Mutation series for a minibinder against a CdiI immunity protein domain-containing protein

Target, a CdiI immunity protein domain-containing protein from Flavobacteriales: MKRYRLLTKEELDAVRPEFVRYLASEGLAADDWKEKLAHHPEEVQECLEEFSQRFWEGATSAIKCIEHTPSEGDLWMFQFEETEALLIRCVRRGDDITWSQGGKKFEQEARGQEIFQLLEQGAKPFDPERFKACHEEMKAATSPGR

Starting binder: NKGLSPRQRSEEEFYQGVKDRFSAAWIDIRRHGTTKEQQIARLAVLYPDLTDRELRALYEILKRLFGALPLNQ

Predicted complex (target, then binder):
């Protein structure tokens, strides 16, 4: 089943060098591709689907931490491991800050899809060192008198 | 992984390549410029066959995916 959406035309054009590398890895020269475009639309579609899966899987595999702000003052920060993600949430209401922590488990094969879904919602990669700092800030804020 | 077929191994090698090339490109352009225009100018050196429109789209893809990568590596 398809884990990622197809690249748009604009995206595909922008990553054309990677698409050319993909075609070469499948044994397709430029002339072979031109023939498929002209005469085999079902094979073109299948090729674009497969490339899109490999492309997004590769691109998301570099992401460790991601942040998301679904509404003003509500910051979600994720740190992704192989089969689980740690969530730190910071809710700011005026001068009041509320911290909470959660987690999510997933199959190893689903990690990229989890990250991609967040990216599609407008989440952005987040510096792992800043995540560590926020985690320490949360611990300090939630520890009784310490 | 020992459980991978030859096709699955080729697939994994490809997507690891995408990760490595794009993260390296993002780091490279950040090292060669501090403004978006400087970074796009460097990207044009790395990808000489892309048009300006395509380079700007690629820049946004790289920024969206790797914008938090540390410079010093």

All structures and binding effects here are computed estimates that await experimental confirmation.

Round 1. Binder mutation L to V at position 50; predicted standing against the reference (the best design so far, here the starting binder): underperforms it by a wide margin. L50 sits in a loop and rests against target P17. Valine, one carbon shorter, makes no lasting contact with the target, which suggests that this position needs reach as well as hydrophobicity.

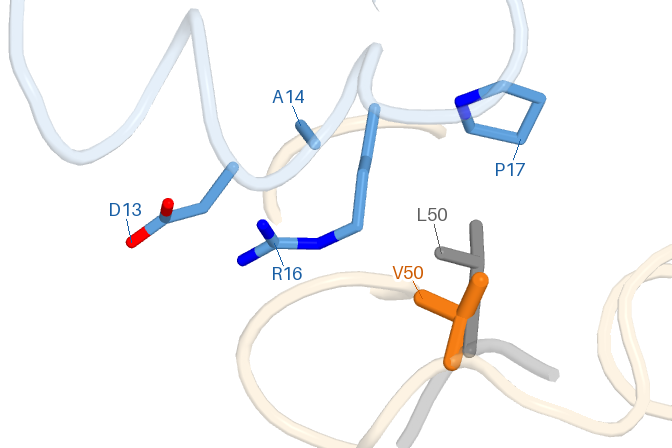
L to V at position 50, with the old side chain in gray, the new one in orange, and target D13, A14, R16 and P17 in blue. The close-ups each come from a single predicted structure, whose polar contacts are dashed; the discussion ignores those that don't recur across predictions.

Round 2. V to A at position 18 may render the binder far less potent at binding the target, by prediction. V18, in helix 1, lies against target E18 and F55. With alanine there, the binder cannot be placed reliably on the target. Removing two methyl groups probably leaves a gap beside the aromatic ring.

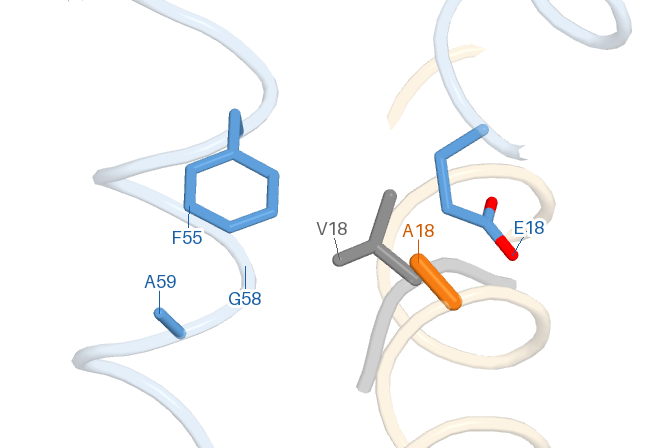
V to A at position 18, with target E18, F55, G58 and A59.

Round 3. With L to M at position 50 and E to K at position 60, the variant's predicted affinity is seemingly far below that of the reference. M50 touches target A14 in place of P17, while position 60, in helix 3, has no persistent contact before or after. The shifted loop packing is a possible cause, but the charge reversal cannot be excluded.

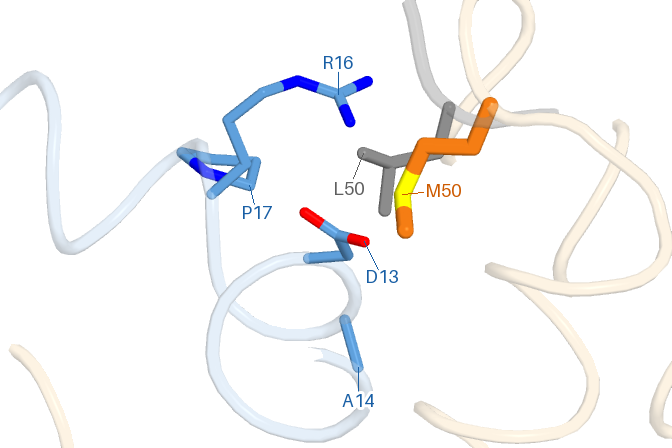
L to M at position 50, with target D13, A14, R16 and P17.

Round 4. Y to W at position 47, together with I to M at position 61, leaves a weaker predicted binder. In the loop, W47 keeps the contact with target P17. In helix 3, M61 reaches beyond target E11 to V15 and F55. Binder F14 gains target E18, but binder A57 and R64 lose their packing against target E10 and L119, respectively. The added contacts apparently do not pay for the rearrangement, and neither mutation can be blamed alone.

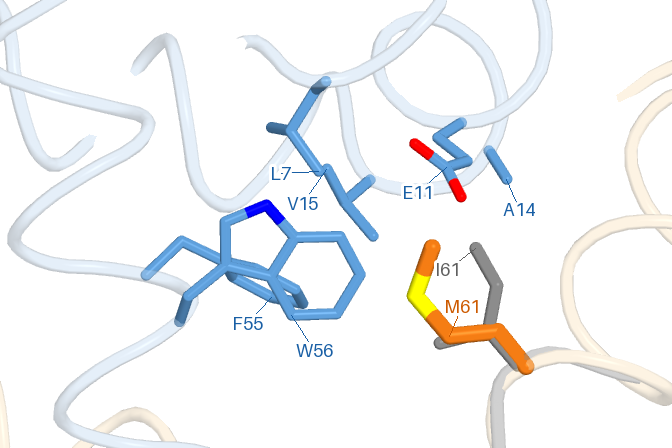
I to M at position 61, with target residues including E11, V15 and F55.

Round 5. After A to V at position 57, the modelled interface is plausibly more stable, and this variant becomes the reference. A57, in helix 3, meets only target E10, whereas valine also reaches target A14. A modestly larger nonpolar side chain likely fills spare room against the target helix. The gain comes even though binder R64 stops packing against target L119.

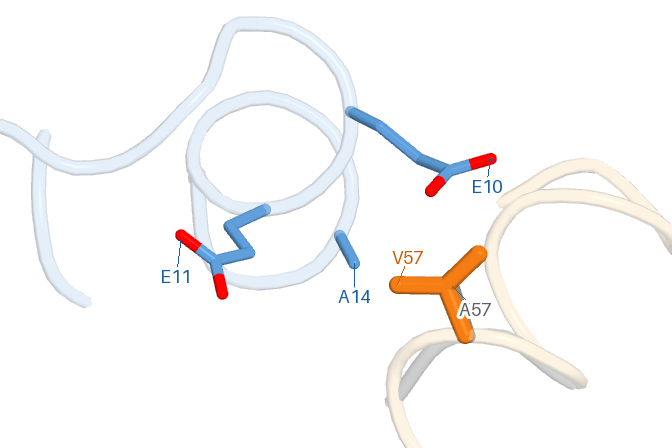
A to V at position 57, with target E10, E11 and A14.

Round 6. Quick pass on R to K at position 53: seems binding-neutral in the prediction. Neither side chain holds a contact with the target from this helix 3 site, and the positive charge is conserved. Binder R64 regains its packing with target L119, to no evident benefit. R53 stays.

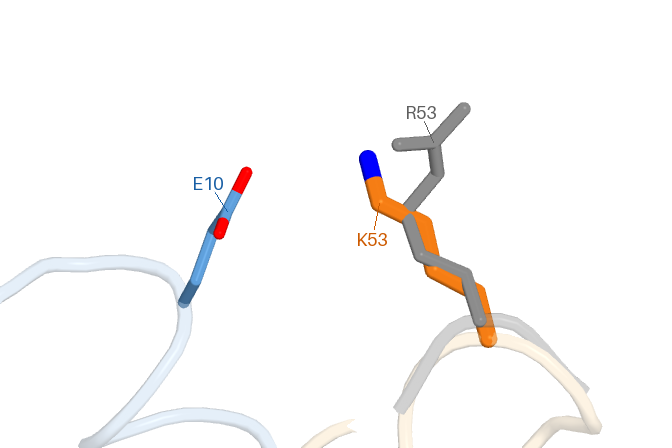
R to K at position 53, with target E10.

Round 7. Mutation R to W at position 21; computed standing against the reference: falls far short of it. Binder R21, in helix 1, forms a salt bridge with target E18 and lies along target R21 despite their shared charge. The tryptophan variant has no dependable binding arrangement. The lost salt bridge and the bulk of the indole are both candidate causes.

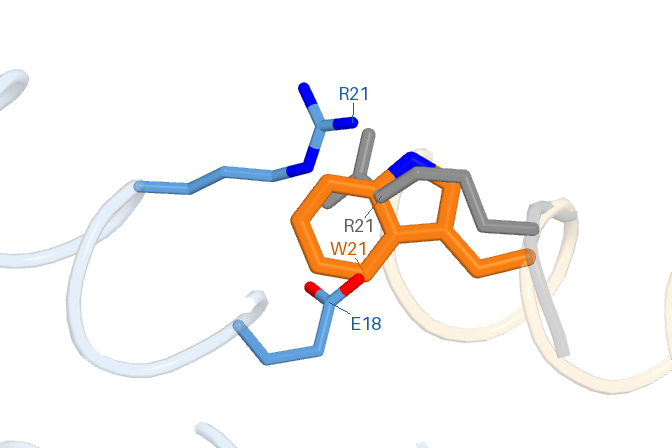
R to W at position 21, laid onto the earlier design's pose, with target E18 and R21.

Round 8. L to Y at position 50 is expected to leave the binder about as potent at binding as the reference, where L50 leans on target R16. Tyrosine keeps that contact, packs against target A14 and hydrogen-bonds to its backbone, while binder V57 gains target E11. In exchange, binder F14 loses target R21, binder Y47 loses target P17, and binder D49 loses its backbone hydrogen bond to target R16. The changes appear to cancel, and L50 stays.

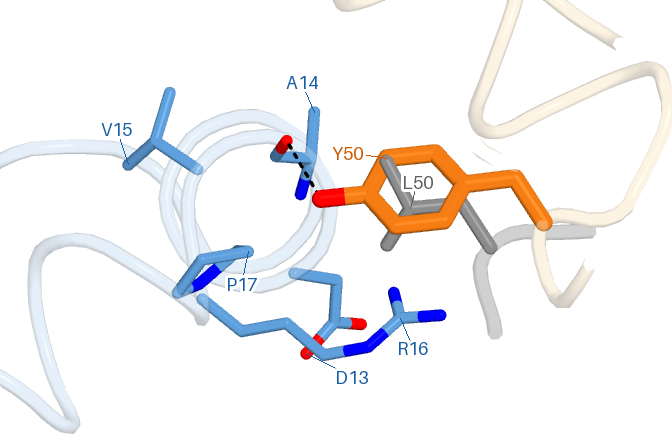
L to Y at position 50, with target D13 through P17.

Round 9. Seemingly, Y to A at position 15 gives a higher predicted affinity, and the variant becomes the reference. Y15, in helix 1, covers target E57 and G58, while alanine touches only E57. Binder R7 also ceases to sit close to the like-charged target R54. Removing the ring may let the helix settle with less crowding or repulsion.

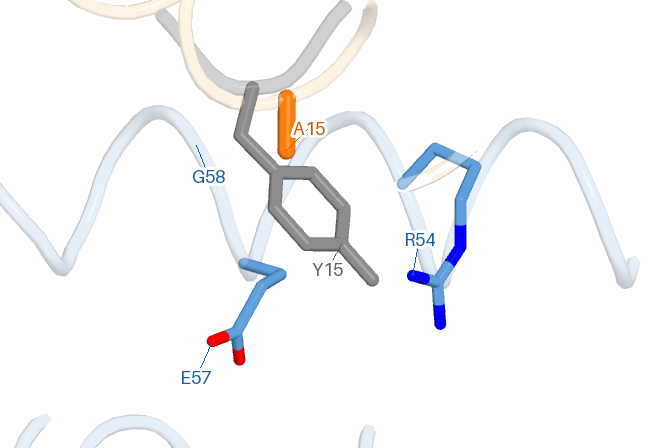
Y to A at position 15, with target R54, E57 and G58.

Round 10. E to R at position 11 leaves a roughly equal binder in the model. Binder E11, in helix 1, rests against target R54 near the like-charged target E50. Arginine forms a salt bridge with E50, and binder S10 gains a hydrogen bond to target R54, but the new positive charge now lies against R54. One repulsion seems to replace another, and the mutation is not kept.

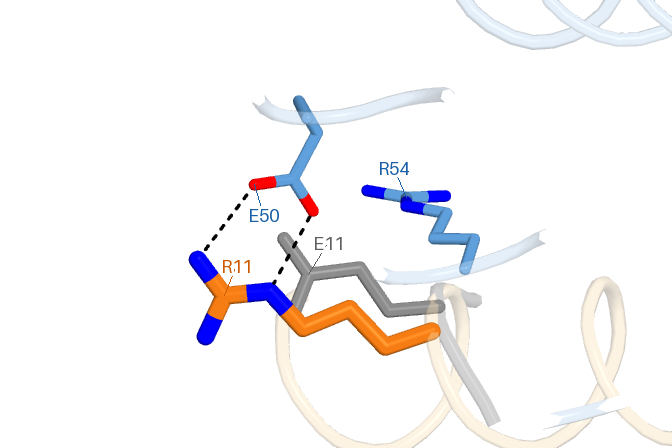
E to R at position 11, with target E50 and R54.

Round 11. After E to N at position 11, the predicted interface is plausibly as stable as before. Neutral asparagine keeps the packing against target R54 and removes the like-charge pairing with target E50. Acidic, basic and neutral side chains fare alike here, so charge appears to matter little. The reference is unchanged.

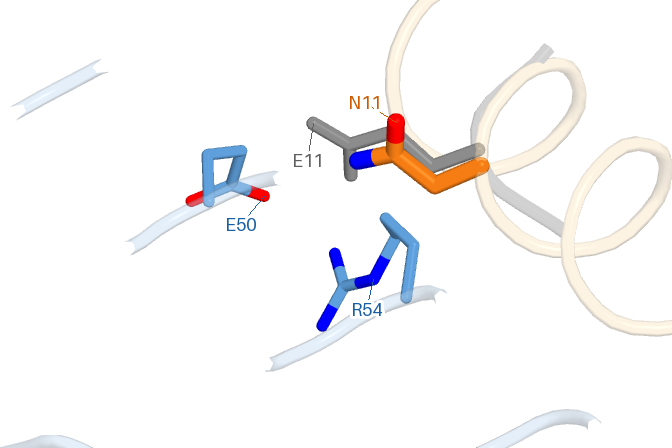
E to N at position 11, with target E50 and R54.

Round 12. Quick pass on R to W at position 21 with L to W at position 58: seems to hurt predicted binding severely. In the reference, binder R21 engages target E18 and R21, and L58 in helix 3 only grazes target A14 and V15. The variant yields no trustworthy placement. W21 had that effect alone in round 7, so little can be inferred about W58.

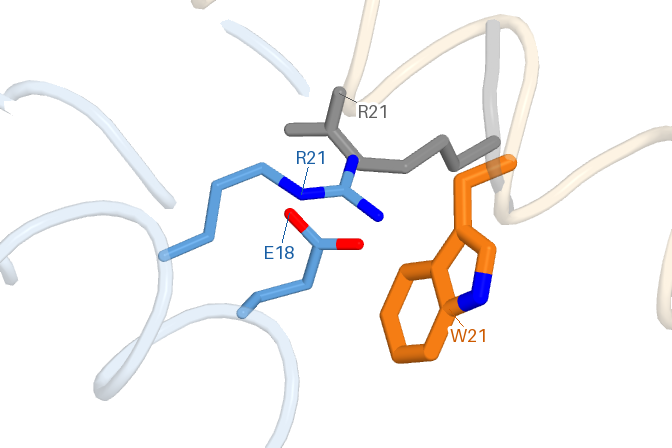
R to W at position 21, with target E18 and R21.

Round 13. Mutations L to R at position 50 and I to V at position 61; predicted standing against the reference: far behind it. R50 trades leucine's packing against target R16 and P17 for a hydrogen bond to the target D13 backbone, and puts a positive charge near R16. That target arginine loses both its hydrogen bond with binder D49 and its salt bridge with binder E54. V61 gives up target E11 and merely brushes target F55. Disruption around R16 is a likely cost, though both mutations may contribute.

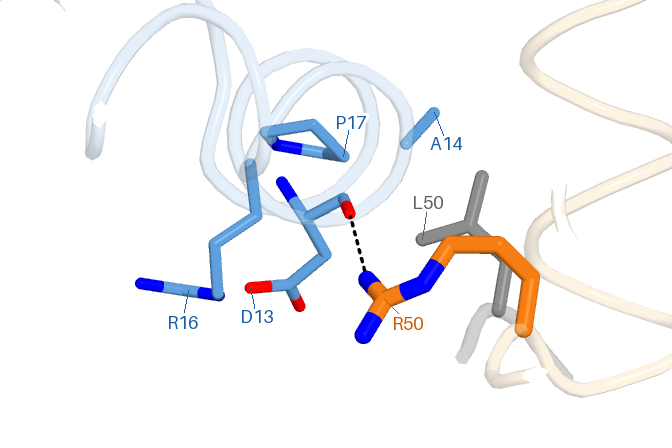
L to R at position 50, with target D13, A14, R16 and P17.

Round 14. R to K at position 53, now on the reference carrying A15, may leave the binder equally potent at binding, as computed. Again neither residue keeps hold of the target, consistent with a site outside the working interface. R53 is retained.

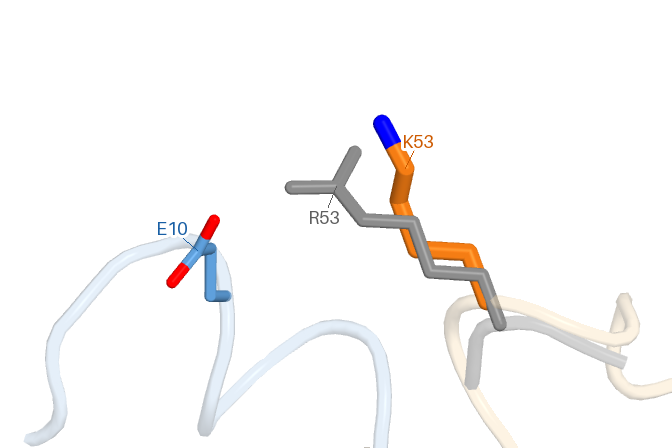
R to K at position 53, shown with target E10.

Round 15. With A to S at position 15 and L to F at position 65, the computed affinity is seemingly higher, and both mutations enter the reference. S15 keeps the contact with target E57 and adds a hydrogen bond to the target R54 backbone. In helix 3, L65 meets only target A59, whereas F65 nestles among target W56, A59, T60, I63, F116 and L119. The ring appears to fill a largely hydrophobic pocket, but its share of the gain cannot be separated from serine's.

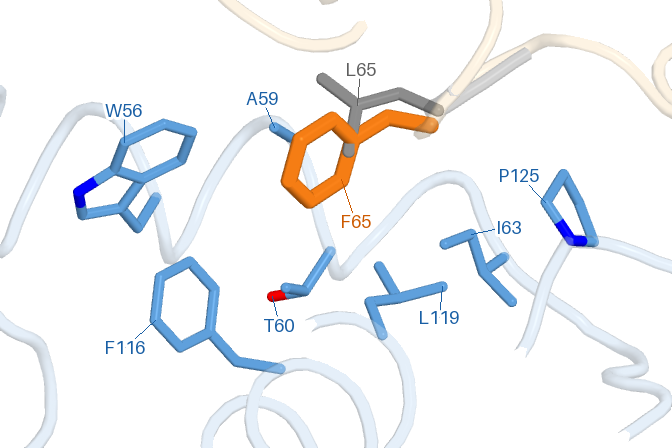
L to F at position 65, with target residues including W56, A59, T60, I63, F116 and L119.

Round 16. L to V at position 69 leaves an equally good predicted binder. L69, in a loop, only skims target A62, and valine has no stable contact. Binder F65 also loses target I63. Both contacts seem dispensable, and the reference keeps L69.

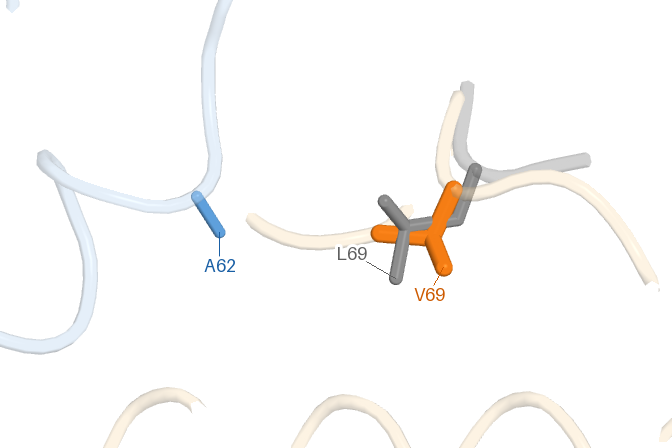
L to V at position 69, with target A62.

Round 17. After R to F at position 21, the modelled interface is plausibly about as stable as the reference's. F21 still lies against target R21, shedding both the repulsion there and the salt bridge to target E18. Binder F14 gains a backbone hydrogen bond to target R21, and binder S15 loses its packing against target E57. Since the salt bridge can be spared, tryptophan's poor showing more likely reflects its size or shape. The mutation is not carried forward.

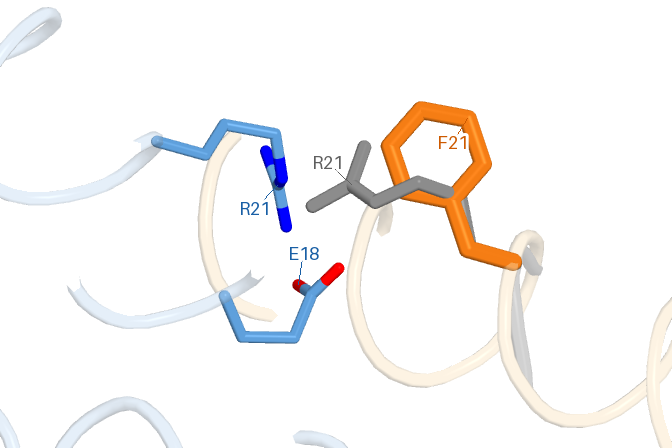
R to F at position 21, with target E18 and R21.

The best design overall is the round 15 variant, which carries A to V at position 57, Y to S at position 15 (by way of alanine) and L to F at position 65. It ranks far above the start in predicted binding, and its interface is modelled with confidence.

Final binder: NKGLSPRQRSEEEFSQGVKDRFSAAWIDIRRHGTTKEQQIARLAVLYPDLTDRELRVLYEILKRFFGALPLNQ

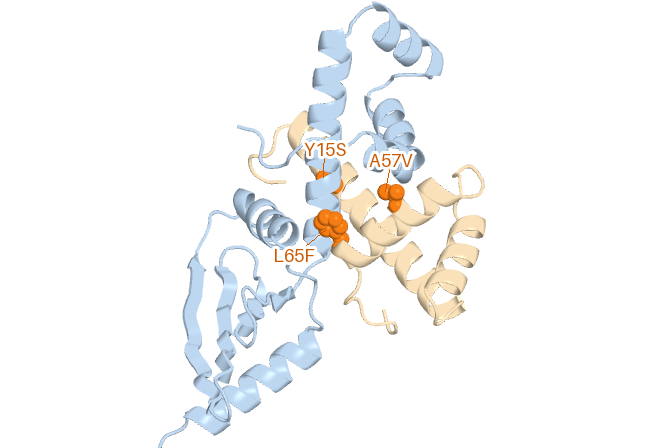
The whole final complex, with the target in pale blue, the binder in pale orange, and the side chains that differ from the start as orange spheres.

In helix 1, the predictions favor a hydrophobic face, with binder F14 against target Y22 and F51, and binder V18 and F22 against target F55. Of these only V18 is varied, and alanine seems too small to replace it. Position 15 does better with a small side chain, alanine or the serine tested alongside F65, than with tyrosine. Position 21 accepts arginine or phenylalanine, and position 11 tolerates either charge or none.

In the loop before helix 3, the favored arrangement has binder Y47 and L50 over target P17, with binder D49 and nearby E54 holding target R16. Tyrosine is an even trade at position 50. Along helix 3, the predictions favor valine at 57 against target E10 and A14, and the best design has isoleucine at 61, phenylalanine at 65 in the pocket lined by target W56, F116 and L119, and a salt bridge from binder R64 to target E120.

The predictions argue against alanine at binder position 18, tryptophan at 21 and valine at 50. Methionine or arginine at 50, methionine or valine at 61, and tryptophan at 47 also warrant caution, though each is seen only alongside a second mutation.